# Tuning a nanobody against ornithine decarboxylase antizyme

The target is ornithine decarboxylase antizyme from Caenorhabditis.

Target sequence: MPNETRAIVSAVSPNWQVGAINEKTLALMVPHDQPVLGISKKNFVDLLEFAEDKLEMERVLAIFEKSRINPTEGFPRTLRYVGFRPYAIDEHPASFPADKYFIMSYKV

Starting nanobody, numbered sequentially along the chain: QVQLQESGGGLVQAGGSLRLSCAASGSSIEDDTVGWYRQAPGKQREFVAISLFGFTEYAGSVKGRFTISRDNAKNTVYLQMNSLEPEDTAVYYCNVKTLRGDYWGQGTQVTVSA

Predicted structure:
């Protein structure tokens, strides 16, 4: 993972992990207890623009542990407002099966 | 570029164990999806194990017997294979999916005798 990409994600939150699903899909592991107001909206938008423009990603995933998250409230609800949508169960990466993980997707 | 070199294959009796290694060079694979795949003669390459962020998933046929792991300090991925069966006989391939490409090793032969 390039140092610049890690720095941009860390500027959004130091508690997020960033990784590669493949050449087209960036993964963000988000803590289940992420506060609604715990991040800069500008820094998050800058991350999405960086993923599109510099990394040439097609998609950004926000990944949560399913058993520890309520998808209808809190930070997942904030992500819907930003333009993330629940990722289709049959499109989950093999690393993150839908019985264990809740995933929201942003198509860049 | 990432270059992958598998090792640790060989001949083993049924019920035995082997540990495969996949040493990566060129760049760090710490934040990349890593996996193991296998191909038996006359068959398509099939999924064995995958990992990202320390989370792991396995093919149903190997779950409970095989364990994928990595040592980020050595830039190396492992596959611990226990309770081996003749049906596990295949060439095993290491795979790393990065933001820059999808990389494969050359493979290592595992042969499990009855």
């Amino acid at each position: 993972m390039p140092n610049e990409t890690r720095a941009i994600v860390s500027a959004v939150s130091p508690n997020w992990q960033v990784g590669a699903i493949n050449e087209k899909t960036l993964a963000l592991m988000v803590p289940h207890d992420q506060p609604v107001l715990g991040i800069s909206k500008k820094n998050f938008v800058d991350l999405l623009e960086f993923a599109e423009d510099k990394l040439e990603m097609e998609r950004v995933l926000a990944i949560f542990e399913k058993s520890r998250i309520n998808p209808t409230e809190g930070f997942p609800r904030t992500l819907r407002y930003v333009g993330f949508r629940p990722y289709a169960i049959d499109e989950h990466p093999a690393s993150f099966p839908a019985d264990k993980y809740f995933i929201m997707s942003y198509k860049v | 570029q990432v270059q992958l070199q598998e090792s640790g294959g060989g001949l083993v009796q049924a019920g035995g164990s082997l540990r495969l290694s996949c040493a990566a060079s060129g760049s760090s694979i710490e934040d990349d999806t890593v996996g193991w795949y296998r191909q038996a003669p006359g068959k398509q390459r099939e999924f064995v194990a995958i990992s990202l962020f320390g989370f792991t998933e396995y093919a149903g046929s190997v779950k409970g017997r095989f364990t994928i792991s990595r040592d980020n300090a050595k830039n190396t991925v492992y596959l611990q294979m226990n309770s081996l069966e003749p049906e596990d006989t295949a060439v095993y391939y290491c795979n790393v999916k990065t933001l820059r490409g999808d990389y494969w090793g050359q493979g290592t032969q595992v042969t499990v005798s009855a």

All structures and binding effects here are computed predictions, not measurements.

## Round 1: I50V/F53R/L99Q

In this model, I50V/F53R/L99Q appears to leave the nanobody far worse at binding the target. The variant has no reliable placement. In the starting design, CDR2's I50 rests against target A94 and S95, while F53 covers target Q17, V18, G19, A27, M29 and F96. CDR3's L99 nestles among target M1, A20, L26, L55 and M57. Polar side chains probably suit these last two, largely hydrophobic patches poorly, though no mutation is isolated. The starting design remains the running best.

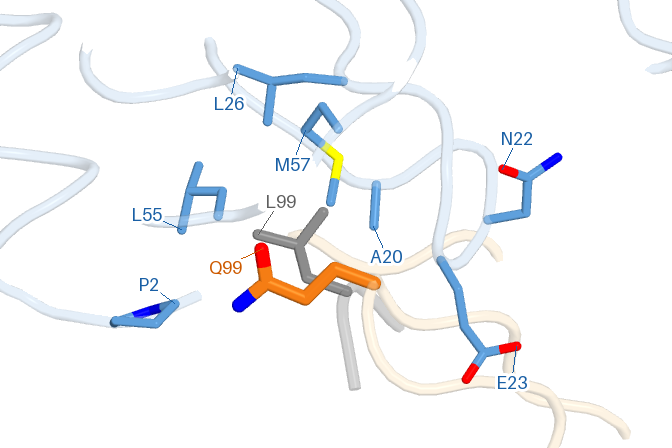
L99Q overlaid on the earlier pose near target A20, L26, L55 and M57, with the old side chain gray, the new one orange and target residues blue. Throughout, dashed lines are the polar contacts of just the one model drawn; a bond that most other predictions lack is treated as absent in the text.

## Round 2: S51A

With S51A, the predicted association with the target deteriorates. Neither serine nor alanine at this CDR2 position keeps up a target contact, so the contacts do not explain the loss. The hydroxyl may help shape the loop, and S51 stays.

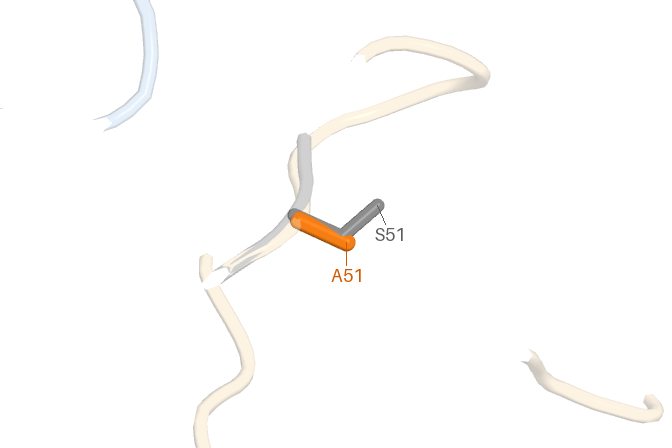
S51A, with no target residue near enough to draw.

## Round 3: D32W/I50W/F53T

Under D32W/I50W/F53T, predicted affinity goes down sharply, and the model cannot settle on a complex. CDR1's D32 only grazes target A20, and I50 already lies against target A94 and S95. Tryptophan may crowd either site, while threonine offers much less surface than the F53 ring. All are set aside.

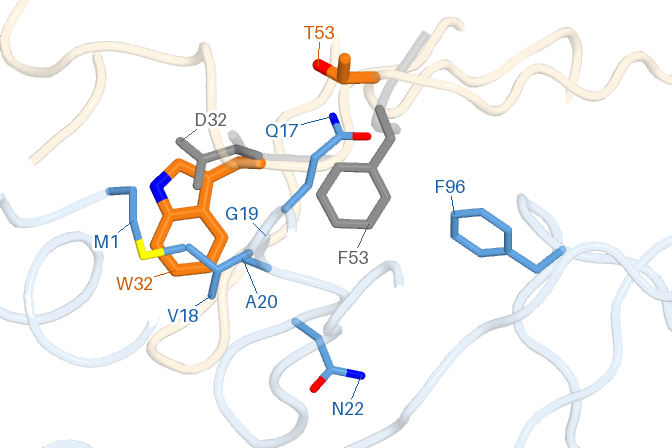
F53T and D32W overlaid on the earlier pose near target V18, G19, A20 and F96.

## Round 4: F55M

When F55M is modeled, the complex is greatly stabilized. The CDR2 phenylalanine touches target M29, F96 and Y101, whereas methionine keeps only F96. A gain with fewer partners is not explained by the contacts alone. Perhaps a flexible chain fits beside target F96 more comfortably than a rigid ring. The F55M design becomes the running best.

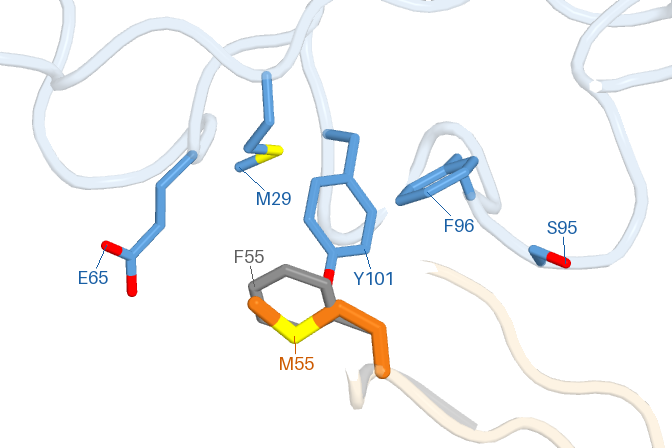
F55M beside target M29, F96 and Y101.

## Round 5: G54E/M55K/R100G

Introduced into this binder, G54E/M55K/R100G is predicted to improve binding. Like methionine, the binder's K55 leans on target F96, and it adds a salt bridge to target E65. Lysine suits such a site because it offers a hydrocarbon stem with a charged tip. Binder position 54 has no lasting contact before or after, CDR3's R100G gives up a faint touch on target E23, and binder L52 gains contact with target G19.

The salt bridge is a plausible source of the gain, but it is not tested alone. All three mutations enter the running best.

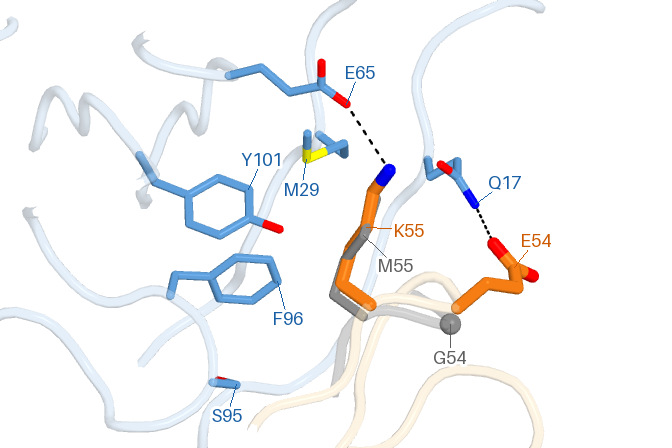
M55K and G54E near target Q17, E65 and F96.

## Round 6: E57I

E57I appears to leave the modeled nanobody much worse at binding. CDR2's E57 lies along target S95, P97 and K100 and forms a salt bridge with that lysine. Isoleucine cannot pair with a charge and touches only target A94.

The effects spread: binder I50 loses target A94 and S95, and L52 loses target G19. New contacts from binder E30 to target M1 and R6 evidently do not compensate. E57, which may help seat CDR2, stays.

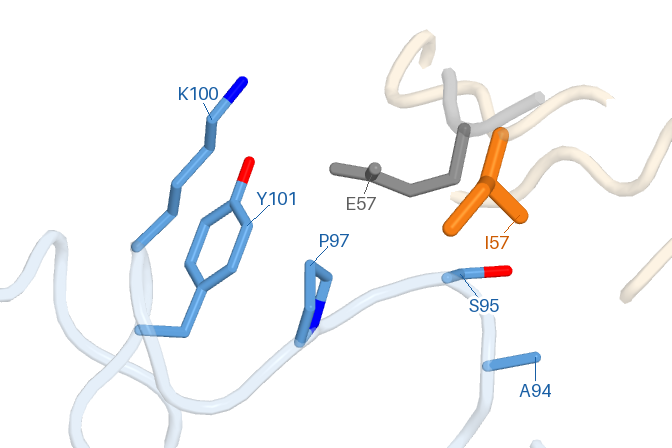
E57I beside target A94, S95, P97 and K100.

## Round 7: I50M/L52Y/E54N

With I50M/L52Y/E54N, the computed association deteriorates severely, leaving no trustworthy binding arrangement. In the running best, I50 meets target A94 and S95, L52 meets target G19 and F96, and E54 has no steady partner. A longer methionine or bulkier tyrosine could disturb this fit, though their effects cannot be separated. None is kept.

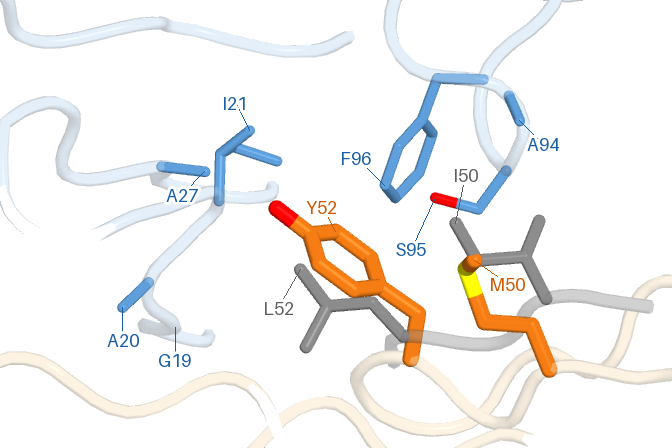
L52Y and I50M near target G19, A94, S95 and F96.

## Round 8: E57D

Under E57D, expected affinity falls steeply. Aspartate keeps the charge but is one methylene shorter. It merely brushes target A94, losing the contacts with target S95 and P97 and the salt bridge to target K100. Elsewhere, binder L52 loses target G19, K55 gains target Y101, and framework K63 no longer sits near the like charge of target K100.

Together with E57I, this suggests that the position needs both negative charge and reach. Glutamate stays.

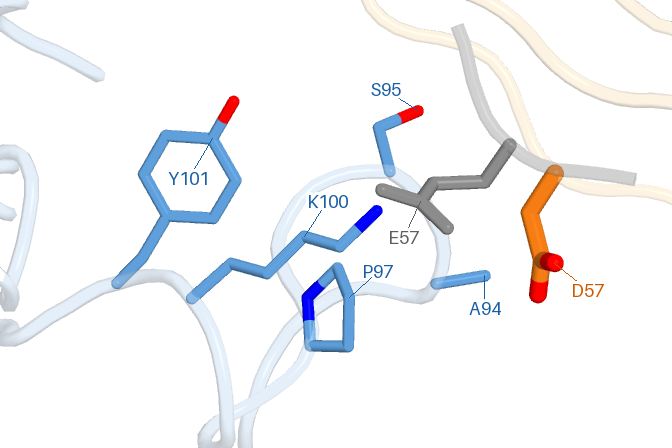
E57D beside target A94, S95, P97 and K100.

## Round 9: F53P

When F53P is modeled, the complex is strongly destabilized and has no dependable geometry. The binder's F53 normally spreads over target strand residues Q17, V18, G19, A27 and M29 and reaches target F96. Proline cannot cover that area and also constrains the backbone. Either could matter, and the mutation is dropped.

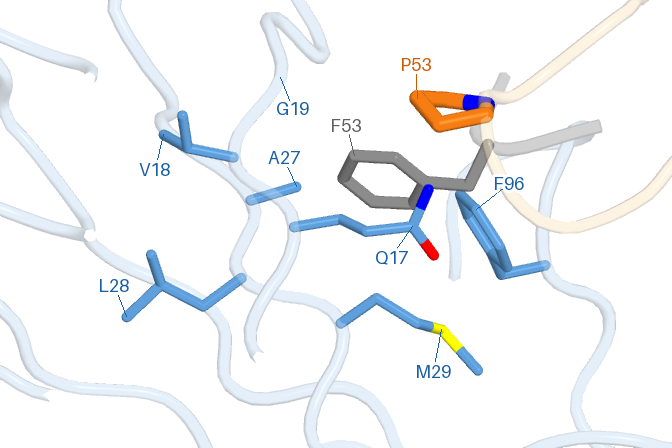
F53P overlaid on the earlier pose near target G19, A27, M29 and F96.

## Round 10: F53S

F53S is predicted to impair binding severely, again without a credible docked position. Serine lacks proline's backbone constraint, so loss of the ring is the simpler explanation for both results. Target G19 and A27 have little or no side chain, which probably leaves room for a broad, flat group. F53 is retained.

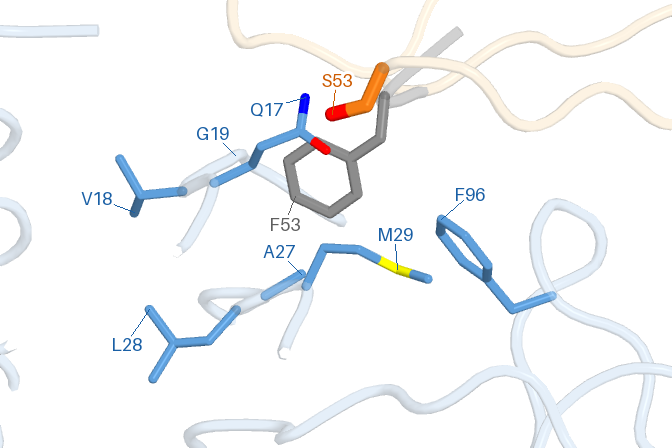
F53S overlaid on the earlier pose near target G19, A27, M29 and F96.

## Round 11: D32S/L52G/K55E

In this model, D32S/L52G/K55E appears to make the nanobody a far weaker binder. Its placement becomes uncertain. Glycine removes the side chain that meets target G19 and F96, and K55E puts a negative charge where lysine pairs with target E65. Both seem likelier causes than altering D32's light touch on target A20. The running best is unchanged.

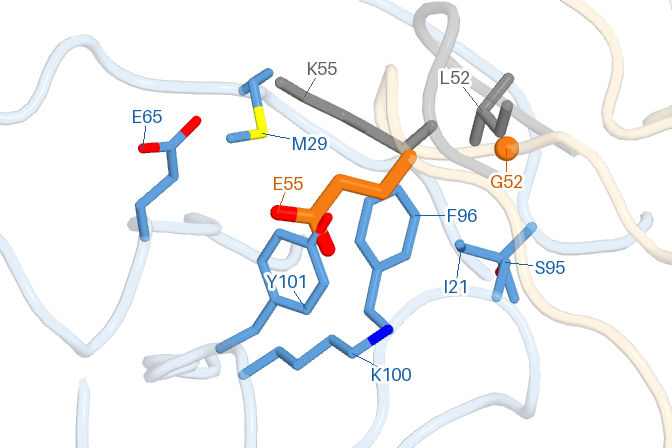
K55E and L52G overlaid on the earlier pose near target E65, F96 and Y101.

## Round 12: E54Q

With E54Q, the predicted association seems to hold. The binder's glutamate has no regular partner, while glutamine forms a hydrogen bond to target Q17. A new hydrogen bond need not help, since both groups must give up bonds to water to make it. The charge here seems dispensable, but with no clear gain the running best keeps E54.

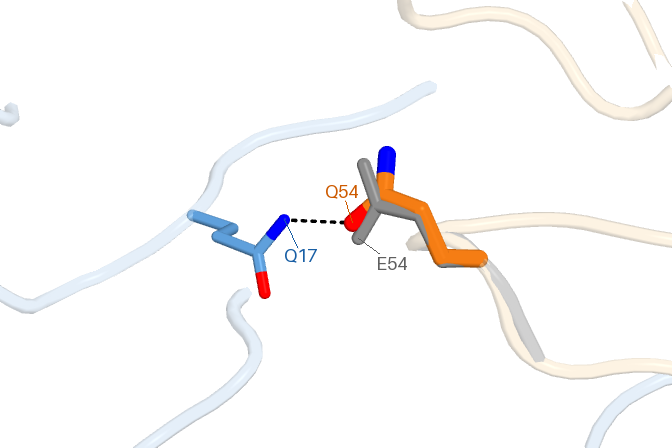
E54Q beside target Q17.

## Round 13: G100L

Under G100L, computed affinity holds about steady. The binder's glycine has no persistent contact, and leucine only skims target E23. A salt bridge also appears between binder E30 and target R6, without a clear net benefit. This CDR3 position seems peripheral and tolerant, and G100 stays.

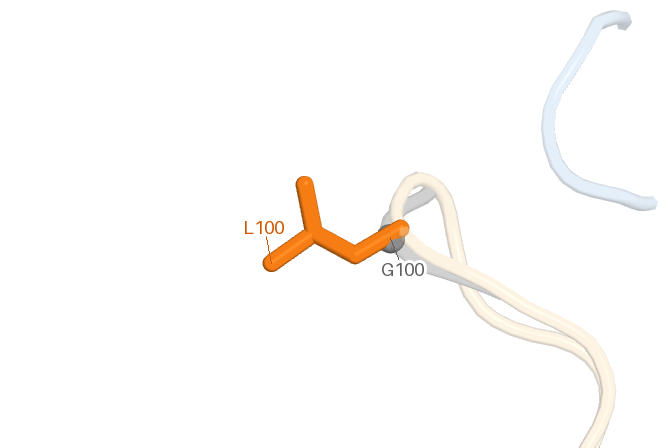
G100L, with no target residue near enough to draw.

## Round 14: K97E

When K97E is modeled, the complex is destabilized. Both lysine and glutamate at this CDR3 position rest against target N22, so no lost contact accounts for the result. One possibility is that a negative charge is unwelcome near the neighboring target E23. The binder keeps K97.

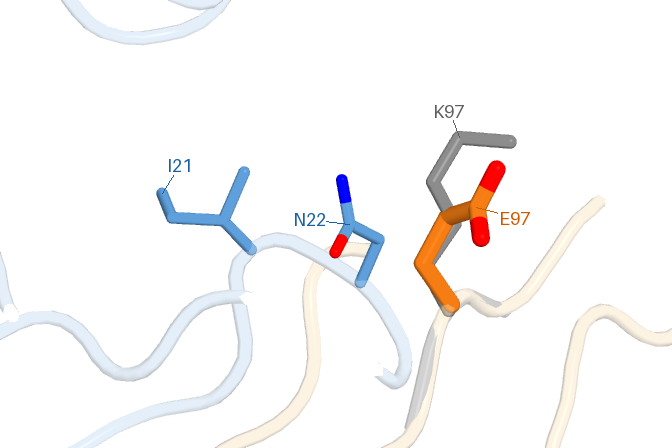
K97E beside target I21 and N22.

## Round 15: S28L/D31L/F53I

Introducing S28L/D31L/F53I greatly impairs predicted binding, and no convincing complex emerges. CDR1's S28 only brushes target M1. D31 does more: it touches target M1, forms a salt bridge with target R6 and makes a backbone hydrogen bond with target A20. Leucine cannot keep that salt bridge, and branched isoleucine lacks the flat face of F53. Either loss could contribute, and the set is discarded.

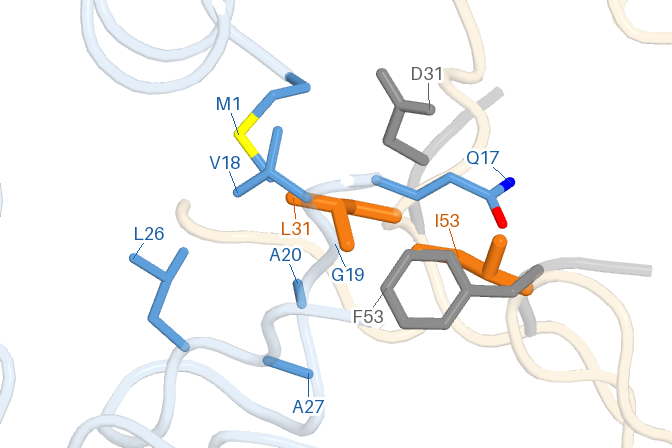
F53I and D31L overlaid on the earlier pose near target M1, G19, A20 and A27.

## Round 16: D32A/T33D/F53M

D32A/T33D/F53M appears to leave the modeled nanobody much poorer at binding. The model finds no firm orientation. CDR1's T33 hydrogen-bonds to the backbone of target A20 through both its own backbone and its side chain, and aspartate lacks its hydroxyl donor. With the F53 ring and D32's slight contact with target A20 also altered, the cause is unresolved. Nothing carries forward.

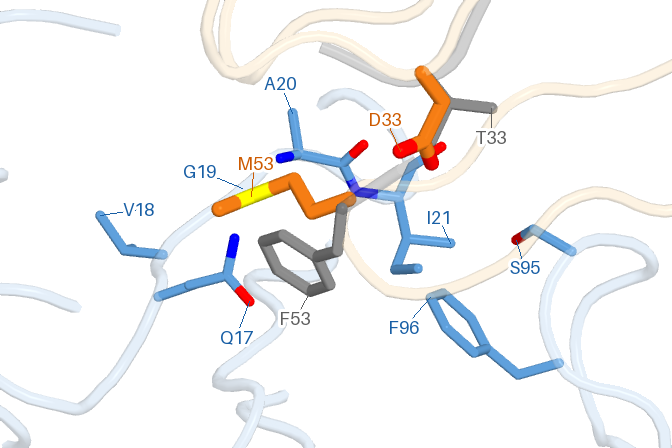
F53M and T33D overlaid on the earlier pose near target G19, A20 and F96.

## Round 17: T33L/L52I/K97N

With T33L/L52I/K97N, the predicted association weakens drastically, and the binding mode is unclear even though F53 is intact. Leucine cannot supply T33's side-chain hydrogen bond to target A20. Isoleucine moves the branch point of the side chain facing target G19 and F96, and asparagine shortens and neutralizes the one against target N22. Any could matter, and the running best stands.

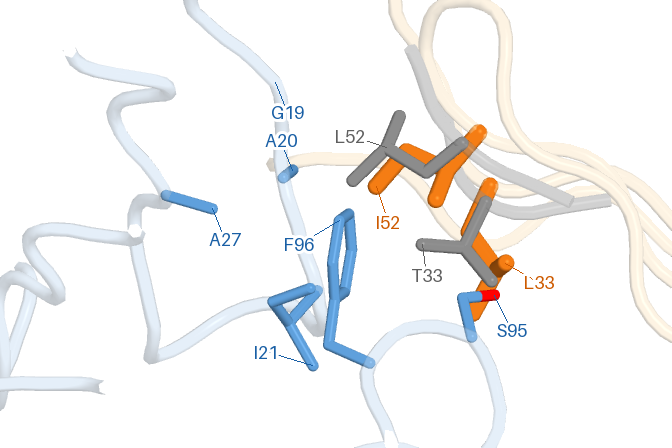
L52I and T33L near target G19, A20 and F96.

## Round 18: S28L/F53K/K55M

Under S28L/F53K/K55M, expected affinity drops heavily, with no well-defined complex. K55M forfeits the salt bridge to target E65, but methionine serves well there in round 4, and S28 has only a marginal contact with target M1. Suspicion therefore falls mainly on F53K, which brings a charge to the mostly nonpolar patch around target A27, M29 and F96. The variant is not kept.

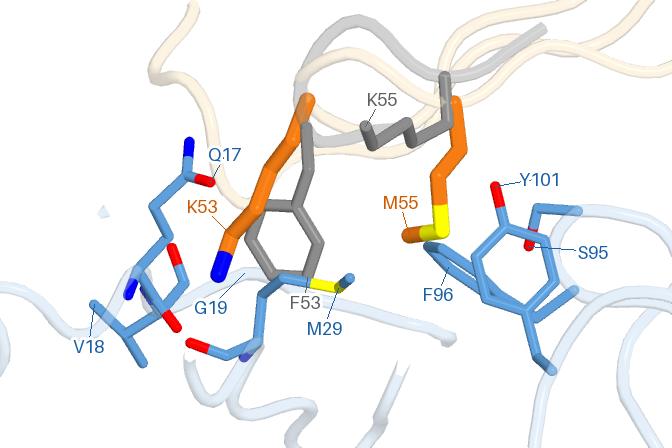
F53K and K55M overlaid on the earlier pose near target G19, M29, F96 and Y101.

## Round 19: I50N/K55L/K97D

When I50N/K55L/K97D is modeled, the complex is severely destabilized and cannot be placed reliably. Asparagine makes the contact with target A94 and S95 polar, and leucine cannot pair with target E65. Aspartate puts a negative charge by target N22, as glutamate does in round 14. These costs may add up, and none of the mutations is adopted.

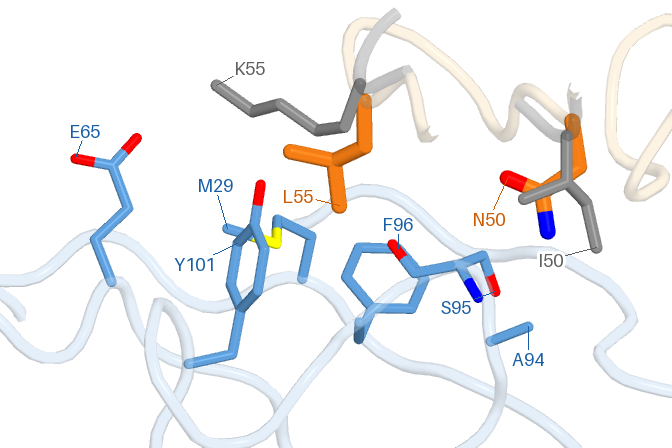
K55L and I50N overlaid on the earlier pose near target E65, A94, S95 and F96.

## The overall best design

The best design comes from round 5 and differs from the start by G54E/F55K/R100G. It is predicted to bind far better than the starting nanobody, and the model is confident in its interface.

Its sequence: QVQLQESGGGLVQAGGSLRLSCAASGSSIEDDTVGWYRQAPGKQREFVAISLFEKTEYAGSVKGRFTISRDNAKNTVYLQMNSLEPEDTAVYYCNVKTLGGDYWGQGTQVTVSA

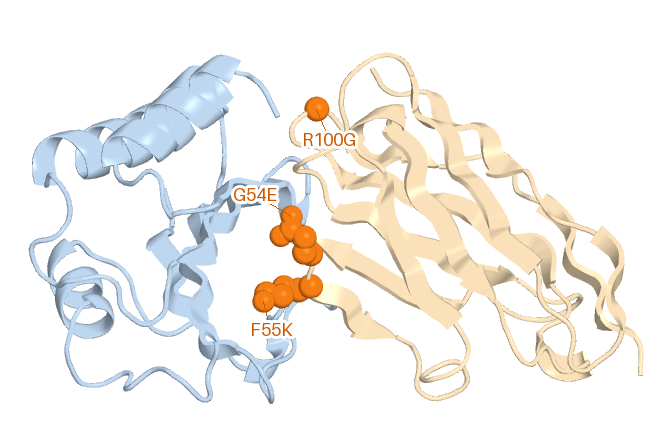
The whole final complex, with the target pale blue, the binder pale orange and side chains that differ from the start as orange spheres.

## What this target wants from a binder

The predictions favor an interface built around CDR2. Binder position 53 favors phenylalanine across the target's strand surface around G19, A27 and M29. Position 57 favors glutamate, long enough to reach target K100. Position 55 does better with a flexible chain against target F96 than with phenylalanine, and the best design uses lysine, which also pairs with target E65.

Around this core, the favored design keeps aliphatic I50 and L52, D31 paired with target R6, and T33 bonded to the backbone of target A20. In CDR3, T98 makes a backbone hydrogen bond with target E23, and L99 fills the hydrophobic patch by target L26, L55 and M57. The evidence here is weaker, because these residues are changed only in combination or, for T98, not at all.

The predictions argue against replacing the binder's F53 ring, shortening E57 or making it hydrophobic, making position 97 acidic, or trading S51 for alanine. Binder positions 54 and 100 look the most open to variation, although the added contacts tried there bring no clear predicted gain.